The surface at issue is a stretch of β-sheet, with a neighbouring helix and loop, on a bacterial toxin of the type II RelE/ParE family. The binder is an antibody Fv. All structures and outcomes here are a model's predictions, plausible but never checked by measurement.

Target sequence: MYEVIFTRRARKAMSRYPRREYERVLQAIEGLAEDPRPAGARKMRGTGHLEERRIRVGRDYRVIYRIDDEAQDVLILEAGHRQGIY

Starting design: VH: EVQLVESGPALVKPTQTLTLTCSFSGFSVSSKTVYVSWIRQPPGKALEWLALIPLPGSSNYITYSSSLKTRLTISKDTSKSQVVLTMTNMDPVDTATYYCARARRSFLARTLTLDLWGRGTLVTVSS VL: QPVLTQPPSASGTPGQRVTISCSGSSSNIGGFVVSWYQQVPGTAPKLLIYGEDYFRSGVPDRFSGSKSATSASLAISGLQSEDEADYYCAAQGSSLSGRFVFGGGTKLTVL

Predicted complex (target, then binder):
């Protein structure tokens, strides 16, 4: 089971979400602890052993994260609204 | 299920050698980022770090508290999922709860954190 | 060996902001990564913050950390009764294998 870690930036961004959207995004992020590569997770800037992926949550939210299989970490790099409203 | 469990005597007489075993489960011993650490806490007092050993690789990277290093030895047997701490010449001031903990290097590879702790075992040193 | 100094106690009422400091005896804590641990009485400590900028899942967003060249701080905003605990800062030494150093701990009371 992977440890999920938040950057200060991602945590601050999520704190501004409406409560219902915060809970949806957080639940999706917590799912990455069990499966860091869920269906629909899109590989982003993968270079060799450094893997970044994106998941979408609902229509308007996305989470960009990094997987380190050796350390068993998932680092939440960004959590954002598609149009930057929050 | 990821766990660490400390075991050893509850009572030790002054001058004796204390031997504590940390039995761990549920995490890989092959990761270069995983260590086991021992920490103690005298009743009502602060945490005091004792020792650190990497689970994989060479014992050359073992570190000890500078003030206690002449009394401490840490070793591992990864085939048994165990880490052993010995502390010689016990004294009543060494009465404490002794914890083993998993130490992991963050993906930044610059520091260690103690991200999983055993429940601790109280060791009393008294005649 | 470096010494990390914390106030022995801190207190606040529910809803207040409380700050717990962690300072180094030899001046330059800025070269170390400082982590924070919470210990509820009768239990083992648990990790709250990886350094200043990284947070474990499940840590409430009212907890935050900061660091300067000479000190680190844990801040708790919107203080709640369940935040009553002992808090420890910790740093790893500058050597390659590094020694761990804990601060003296701060007992936080929620009035």
């Amino acid at each position: 089971m992977y440890e999920v870690i938040f950057t200060r930036r991602a945590r601050k961004a999520m704190s501004r979400y409406p409560r219902r959207e915060y809970e949806r995004v957080l639940q999706a992020i917590e799912g990455l602890a069990e499966d860091p590569r869920p269906a629909g997770a899109r590989k982003m800037r993968g270079t060799g052993h450094l893997e970044e992926r994106r998941i979408r949550v609902g229509r308007d939210y996305r989470v960009i994260y990094r997987i380190d299989d050796e350390a068993q970490d998932v680092l939440i790099l960004e959590a954002g609204h598609r149009q930057g409203i929050y | 299920e990821v766990q660490l469990v400390e075991s050893g005597p509850a009572l030790v007489k002054p001058t004796q050698t204390l031997t504590l075993t940390c039995s761990f489960s549920g995490f890989s011993v092959s990761s270069k980022t995983v260590y086991v650490s021992w920490i103690r806490q005298p009743p009502g007092k602060a945490l005091e770090w004792l020792a650190l050993i990497p689970l994989p690789g060479s014992s050359n990277y073992i570190t000890y508290s500078s003030s206690l290093k002449t009394r401490l030895t840490i070793s591992k047997d990864t085939s048994k999922s165990q880490v052993v701490l010995t502390m010689t010449n016990m004294d009543p001031v060494d009465t404490a709860t002794y914890y083993c903990a998993r130490a992991r290097r963050s993906f930044l590879a610059r520091t260690l954190t103690l991200d999983l702790w055993g429940r601790g075992t109280l060791v009393t040193v008294s005649s | 060996q470096p010494v990390l100094t914390q106030p022995p106690s801190a207190s606040g009422t529910p809803g207040q902001r409380v700050t717990i400091s962690c300072s180094g005896s030899s001046s330059n804590i800025g070269g170390f990564v400082v982590s924070w641990y919470q210990q509820v009485p009768g239990t083992a400590p648990k990790l709250l913050i990886y350094g200043e900028d990284y947070f474990r899942s499940g840590v409430p967003d009212r907890f935050s950390g900061s660091k300067s060249a000479t000190s680190a701080s844990l801040a708790i905003s919107g203080l709640q009764s369940e935040d009553e605990a002992d808090y420890y800062c910790a740093a790893q030494g500058s050597s390659l294998s590094g020694r761990f150093v804990f601060g003296g701990g701060t007992k936080l009371t929620v009035l």

Numbering runs sequentially along each chain. Binder residues are marked VH or VL, and unmarked residues belong to the target. Each trial is compared with the parent sequence, the best design so far. At the outset, the model cannot place the Fv on the toxin with confidence.

## Trial 1: VL 50

VL Tyr50, a framework residue with no assignable contacts yet, goes to Asn. As far as predicted binding goes, this is detrimental, and the mutation is dropped. The placement remains uncertain, so no contact explains the loss, though Asn offers much less packing surface.

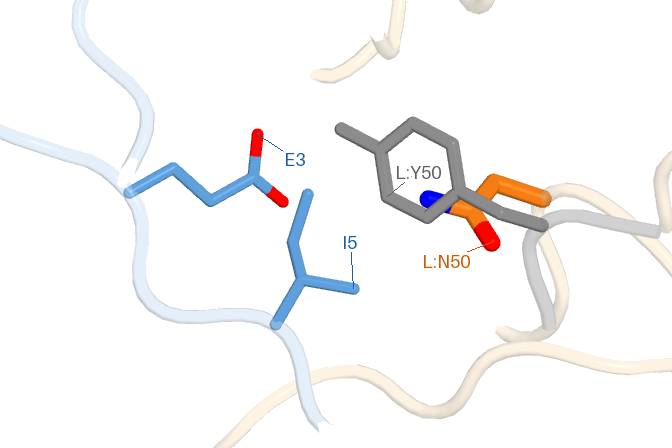
VL Tyr50 to Asn near Glu3 and Ile5, with the old side chain gray, the new one orange and target residues blue. Each close-up shows one of several predicted models, with close polar atoms joined by dashes; only those that persist from model to model count as bonds in the text.

## Trial 2: VH 110

VH Arg110 in CDR-H3, also without known partners, goes to Lys. In this binder, the swap barely alters predicted binding and is not kept. The lysine finds no lasting contact and preserves the charge, which may be why little changes.

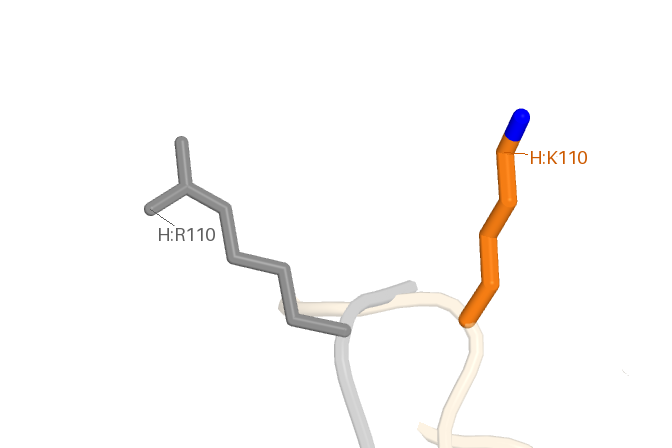
VH Arg110 to Lys, with no target residue near enough to draw.

## Trial 3: VL 50 and 54

VL Tyr50 goes to Leu and, in CDR-L2, VL Tyr54 goes to Met; neither tyrosine has defined contacts. With both applied, binding is presumably maintained, and the parent sequence stays. The new side chains are hydrophobic, but the complex is too uncertain to show what they do.

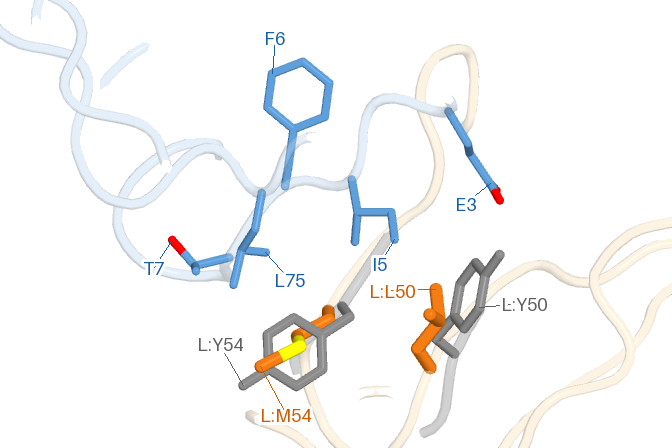
VL Tyr50 to Leu and VL Tyr54 to Met beside Glu3, Ile5, Phe6, Thr7 and Leu75.

## Trial 4: VH 105 and VL 53

VH Arg105 in CDR-H3 goes to Lys, and VL Asp53 in CDR-L2 goes to Asn, both from unresolved surroundings. The variant roughly keeps its predicted affinity and is set aside. VH Lys105 grazes Ala71 and Asp73, while VL Asn53 hydrogen-bonds to Arg8, including backbone to backbone. These contacts bring no evident advantage.

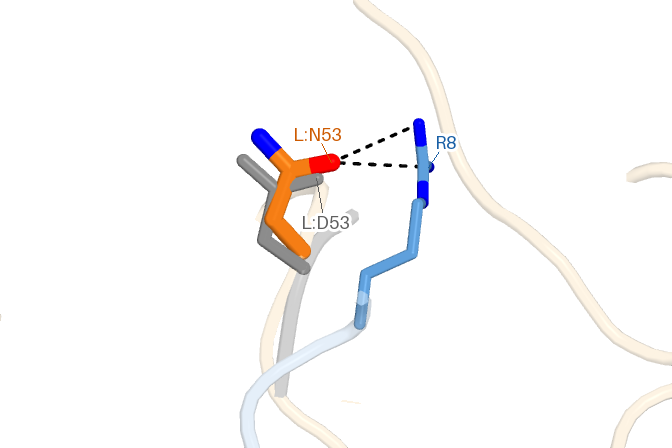
VL Asp53 to Asn next to Arg8.

## Trial 5: VL 55

VL Phe55 in CDR-L2, whose partners are unknown so far, goes to Leu. The predicted verdict is a loss, so the phenylalanine stays. There is no reliable docking to inspect, but a flat ring may serve better here than a branched aliphatic group.

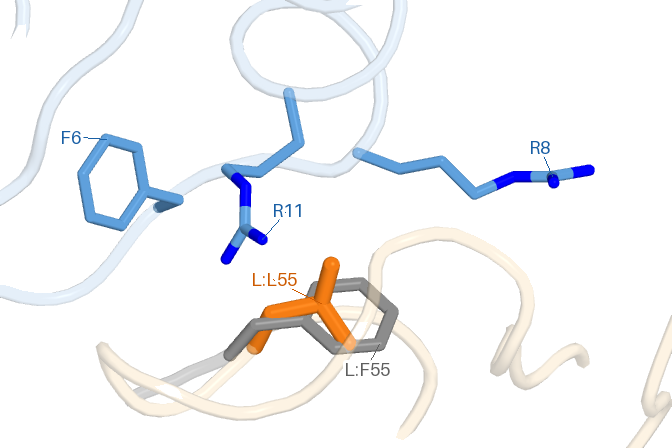
VL Phe55 to Leu among Phe6, Arg8 and Arg11.

## Trial 6: VH 106

VH Ser106 in CDR-H3, with no established contact, goes to Tyr. This binder is expected to about match the parent sequence, which is retained. The ring rests against Ile5, suggesting room for a larger residue without much reward for bulk alone.

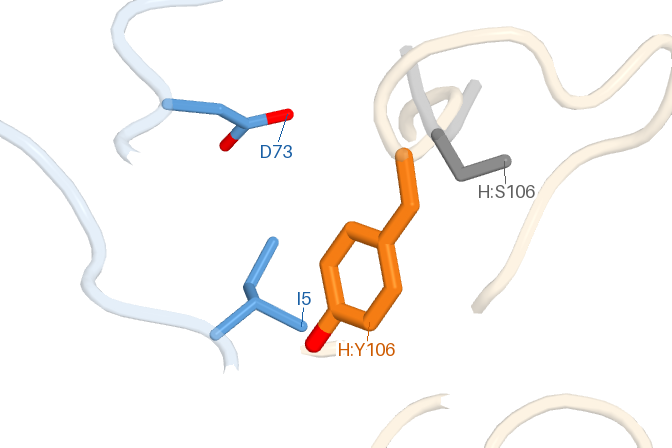
VH Ser106 to Tyr near Ile5 and Asp73.

## Trial 7: VH 106 and VL 54

VH Ser106 goes to Pro and VL Tyr54 to Lys, again with no contacts to go on. For predicted binding, the pair is detrimental and is discarded. The Fv still has no settled position. Proline restricts the backbone and lysine replaces a ring with a charge; either could be responsible.

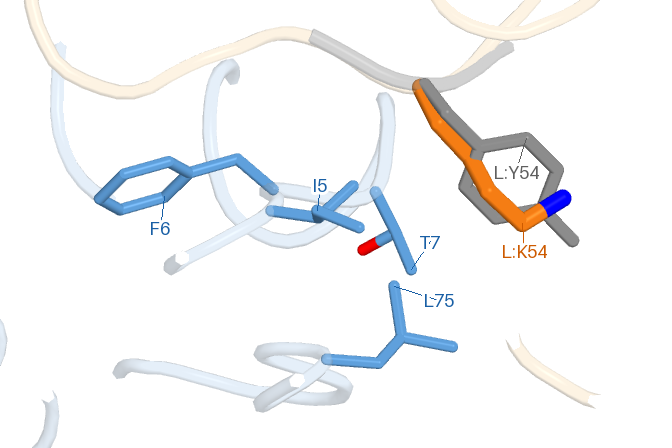
VL Tyr54 to Lys beside Ile5, Phe6, Thr7 and Leu75.

## Trial 8: VH 31 and VL 55

VH Ser31 in CDR-H1 goes to Thr and VL Phe55 to Glu, neither having identifiable partners. Together they reduce predicted binding and are left behind. The geometry remains unresolved, and I cannot divide the cost between the added methyl and the exchange of a ring for an acid.

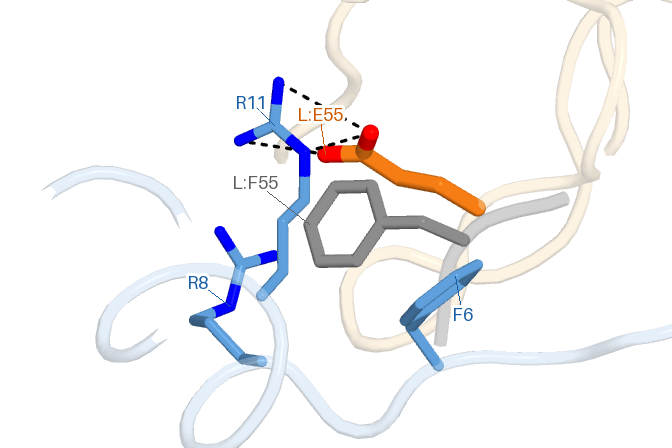
VL Phe55 to Glu with Phe6, Arg8 and Arg11.

## Trial 9: VH 109

VH Ala109 in CDR-H3, with no defined contacts, goes to Ile. With this applied, predicted binding is enhanced, and the variant becomes the parent sequence. The Fv now has a credible position, with VH Ile109 against Ile5 and Leu75. These strand residues form a hydrophobic patch, which isoleucine probably covers better than alanine's methyl can.

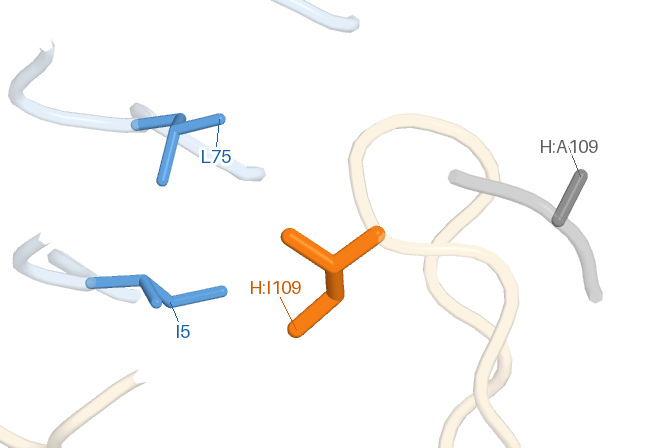
VH Ala109 to Ile at Ile5 and Leu75, with the two designs superimposed.

## Trial 10: VH 106 and 108

VH Ser106, which hydrogen-bonds to Asp73, goes to Thr. VH Leu108, which lies against Arg66, Asp68, Asp73 and Leu75, goes to Lys. The variant loses a great deal of predicted affinity and is rejected. The model can no longer dock it reliably. I suspect the lysine, which would bring a charge close to Leu75 and Arg66, but neither mutation is tested alone.

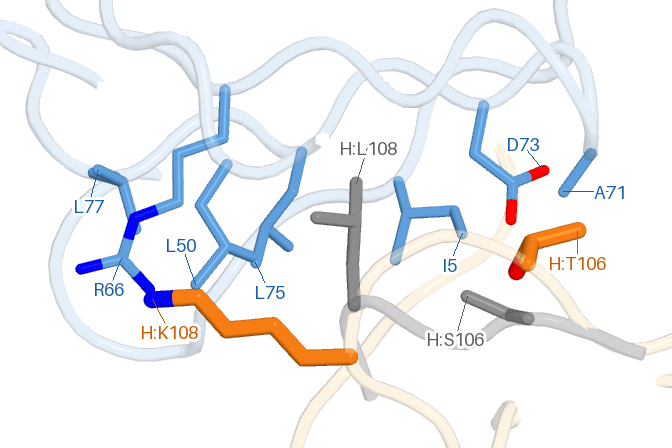
VH Ser106 to Thr and VH Leu108 to Lys, overlaid on the earlier complex near Ile5, Leu50, Arg66, Ala71, Asp73, Leu75 and Leu77.

## Trial 11: VL 55

VL Phe55 goes to Tyr. The phenylalanine makes a main-chain hydrogen bond with the backbone of Phe6 and leans on Thr7, Arg8 and Arg11. The predicted verdict is a gain, and the mutation is carried forward. Tyrosine keeps the backbone bond and the packing on both helix arginines, but not on Thr7. No new contact explains the gain, though a hydroxyl-tipped ring may suit these polar surroundings.

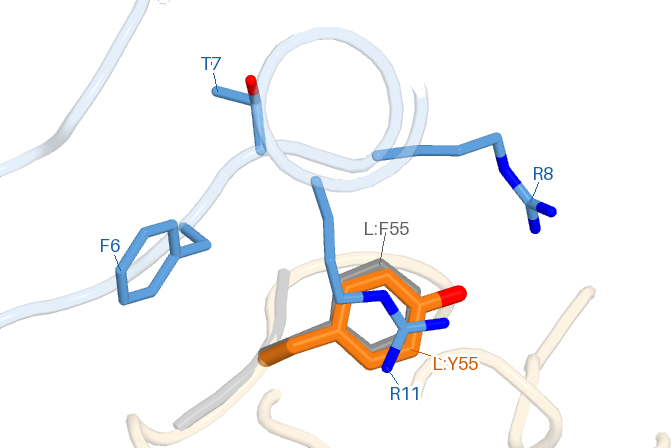
VL Phe55 to Tyr among Phe6, Thr7, Arg8 and Arg11.

## Trial 12: VH 31

VH Ser31, hydrogen-bonded to the backbone of Glu70, goes to Thr, this time alone. This binder is predicted to underperform the parent sequence, so serine stays. Threonine only brushes Glu70, and VH Thr33 loses Ala71. Meanwhile VH Arg104 gains a salt bridge to Glu3, and VH Phe107 gains packing on Leu50 and a backbone hydrogen bond to Asp68. The methyl may unsettle CDR-H1 more than those gains can offset.

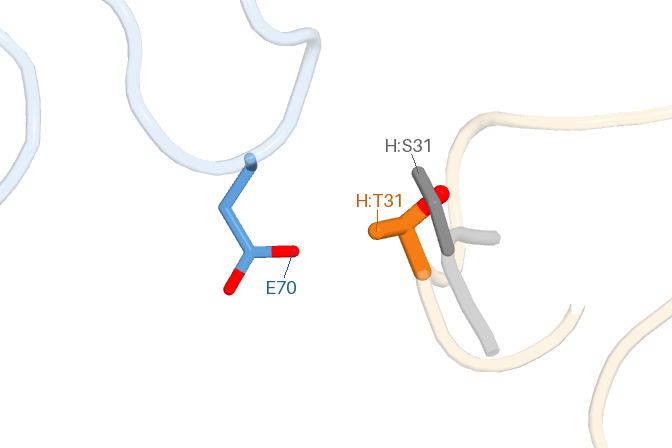
VH Ser31 to Thr beside Glu70.

## Trial 13: VL 28

VL Asn28 in CDR-L1, which has no persistent contact with the toxin, goes to Ile. As far as modelled binding goes, this is detrimental, and it is not adopted. Isoleucine makes no regular contact either, so the interface offers no explanation; the asparagine may help shape its own loop.

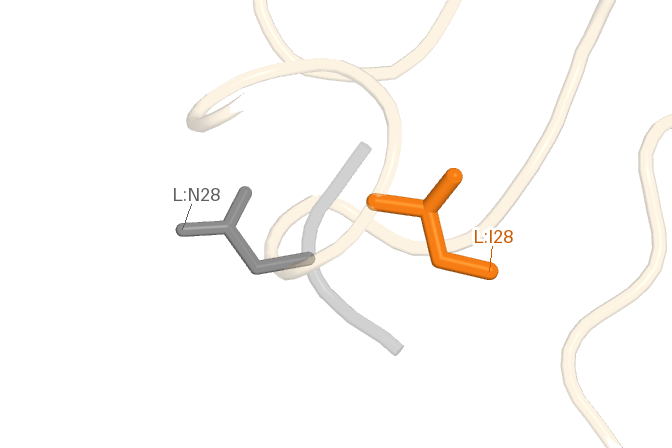
VL Asn28 to Ile, with no target residue within drawing range.

## Trial 14: VL 55

VL Tyr55, backbone-bonded to Phe6 and stacked against Arg8 and Arg11, goes to Ser. In this binder, that sharply reduces predicted binding, and tyrosine is retained. Serine keeps the Phe6 bond and hydrogen-bonds to Arg11, as does the backbone of VL Val59. However, the ring packing disappears, the backbones of VL Asp61 and VL Phe63 release Arg11, and VL Tyr50 stops packing on Glu3. The ring probably supports this whole side of the interface.

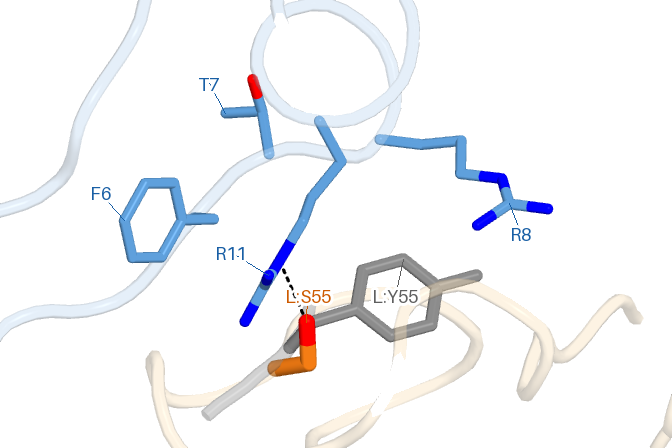
VL Tyr55 to Ser with Phe6, Thr7, Arg8 and Arg11.

## Trial 15: VH 106 and VL 98

VH Ser106, hydrogen-bonded to Asp73, goes to His, and VL Gly98 in CDR-L3, which has no stable target contact, goes to Leu. With both applied, binding is presumably enhanced, and both enter the parent sequence. Histidine keeps a hydrogen bond to Asp73 while packing on it and on Ile5. VH Arg104 gains a salt bridge to Glu3, and VH Leu108 gives up Asp73. VL Leu98 remains unengaged, which makes histidine the likelier contributor, although the trial cannot separate them.

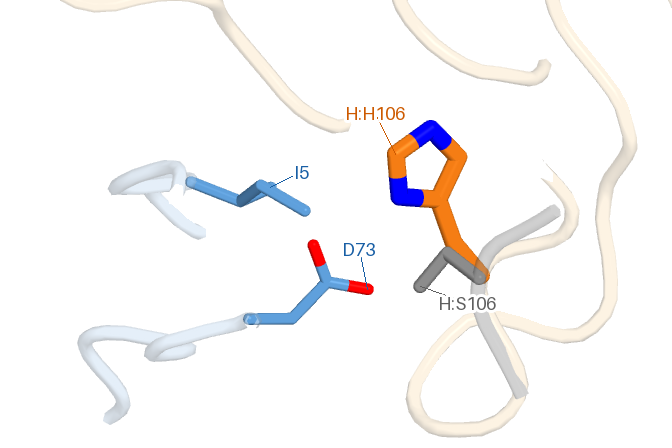
VH Ser106 to His at Ile5 and Asp73.

## Trial 16: VH 107

VH Phe107 in CDR-H3, which only skims Asp68, Ala71 and Asp73, goes to Pro. The variant keeps about the same predicted affinity and is not taken forward. Proline rests on Ala71, VH Thr33 loses Glu70, and VL Asp53 trades its backbone bond with Arg8 for packing. The phenyl ring apparently contributes little that proline cannot replace.

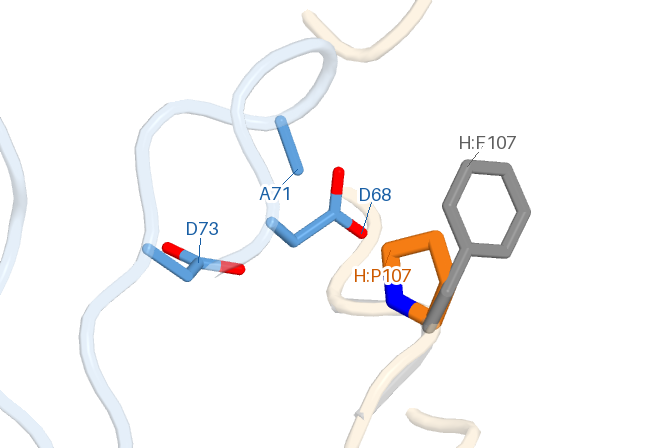
VH Phe107 to Pro near Asp68, Ala71 and Asp73.

## Trial 17: VH 33 and VL 55

VH Thr33 in CDR-H1, resting on Glu70 and Ala71, goes to Pro. VL Tyr55, engaged with Phe6, Arg8 and Arg11, returns to Phe. The predicted verdict is a loss, and neither is kept. Phenylalanine preserves the tyrosine's contacts, but proline loses hold of the target and VH Ser31 loses its bond to Glu70. Both mutations may cost something, since CDR-H1 loosens and trial 11 favored tyrosine.

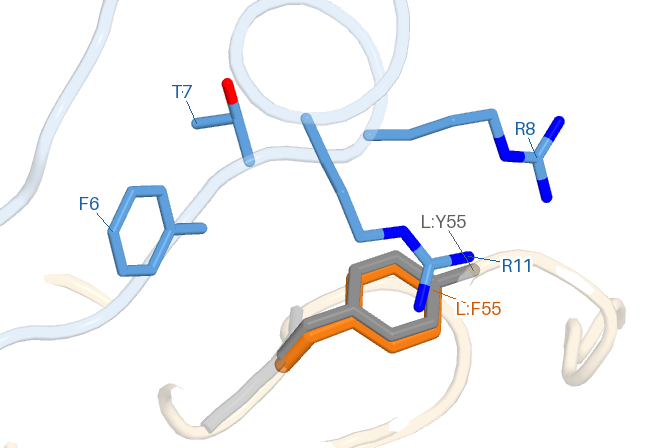
VL Tyr55 to Phe among Phe6, Thr7, Arg8 and Arg11.

## Trial 18: VL 55

VL Tyr55, with its Phe6 backbone bond and its packing on Arg8 and Arg11, goes to Trp. This binder is expected to fall short of the parent sequence, which stands. Tryptophan keeps the backbone bond and packs on Phe6 and Arg11, but leaves Arg8, and the backbone of VL Pro60 loses its hydrogen bond to Arg11. The larger ring seems to fit the arginines less well.

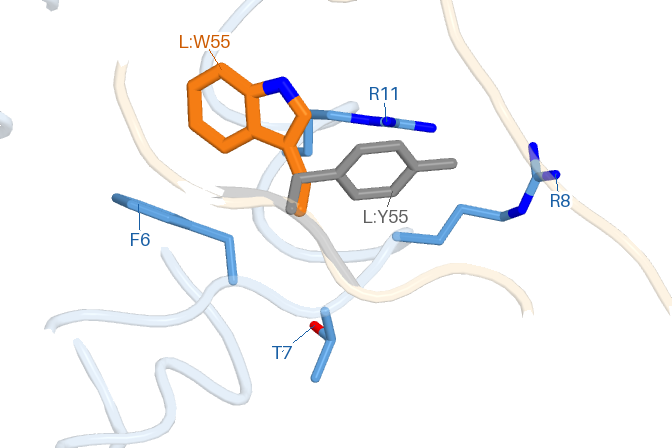
VL Tyr55 to Trp beside Phe6, Thr7, Arg8 and Arg11.

## What the toxin asks of a binder

The best design overall comes from trial 15 and carries VH Ser106 to His, VH Ala109 to Ile, VL Phe55 to Tyr and VL Gly98 to Leu. Its predicted binding is far better than at the start, though confidence in the interface is only moderate.

Final design: VH: EVQLVESGPALVKPTQTLTLTCSFSGFSVSSKTVYVSWIRQPPGKALEWLALIPLPGSSNYITYSSSLKTRLTISKDTSKSQVVLTMTNMDPVDTATYYCARARRHFLIRTLTLDLWGRGTLVTVSS VL: QPVLTQPPSASGTPGQRVTISCSGSSSNIGGFVVSWYQQVPGTAPKLLIYGEDYYRSGVPDRFSGSKSATSASLAISGLQSEDEADYYCAAQGSSLSLRFVFGGGTKLTVL

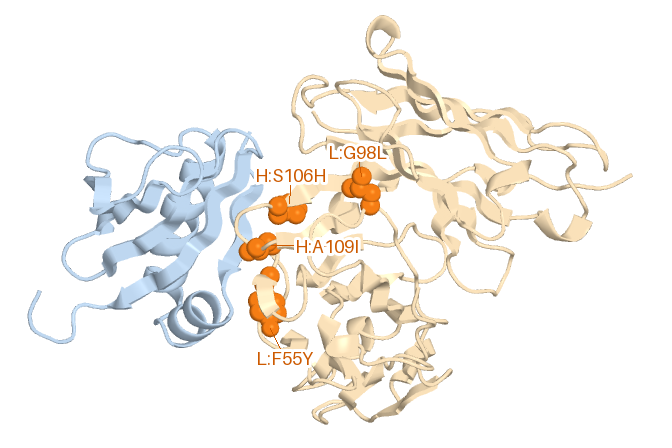
The whole final complex, with the target pale blue, the binder pale orange and side chains that differ from the start as orange spheres.

The predictions favor hydrophobic cover over Ile5 and Leu75, supplied by VH Ile109, VH Leu108 and VL Tyr54. At the edge of that patch, VH His106 combines packing with a hydrogen bond to Asp73. The acidic residues take positive or polar partners: VH Arg104 forms salt bridges with Glu3 and Asp73, while VL Arg56 and VL Tyr50 also engage Glu3. VH Asp115 leaves a like charge near Glu3, a possible liability that remains untested.

On the helix side, the predictions favor tyrosine at VL 55, its backbone paired with Phe6 and its ring against Arg8 and Arg11. The backbones of VL Pro60, VL Asp61 and VL Phe63 hold Arg11 as well. At the Glu70 and Ala71 loop, they favor keeping the small, polar VH Ser31 and VH Thr33.

They argue against a smaller, non-aromatic or bulkier residue at VL 55, against threonine at VH 31, asparagine at VL 50 and isoleucine at VL 28, and, less certainly because those mutations came in pairs, against lysine at VH 108 or VL 54 beside the hydrophobic patch.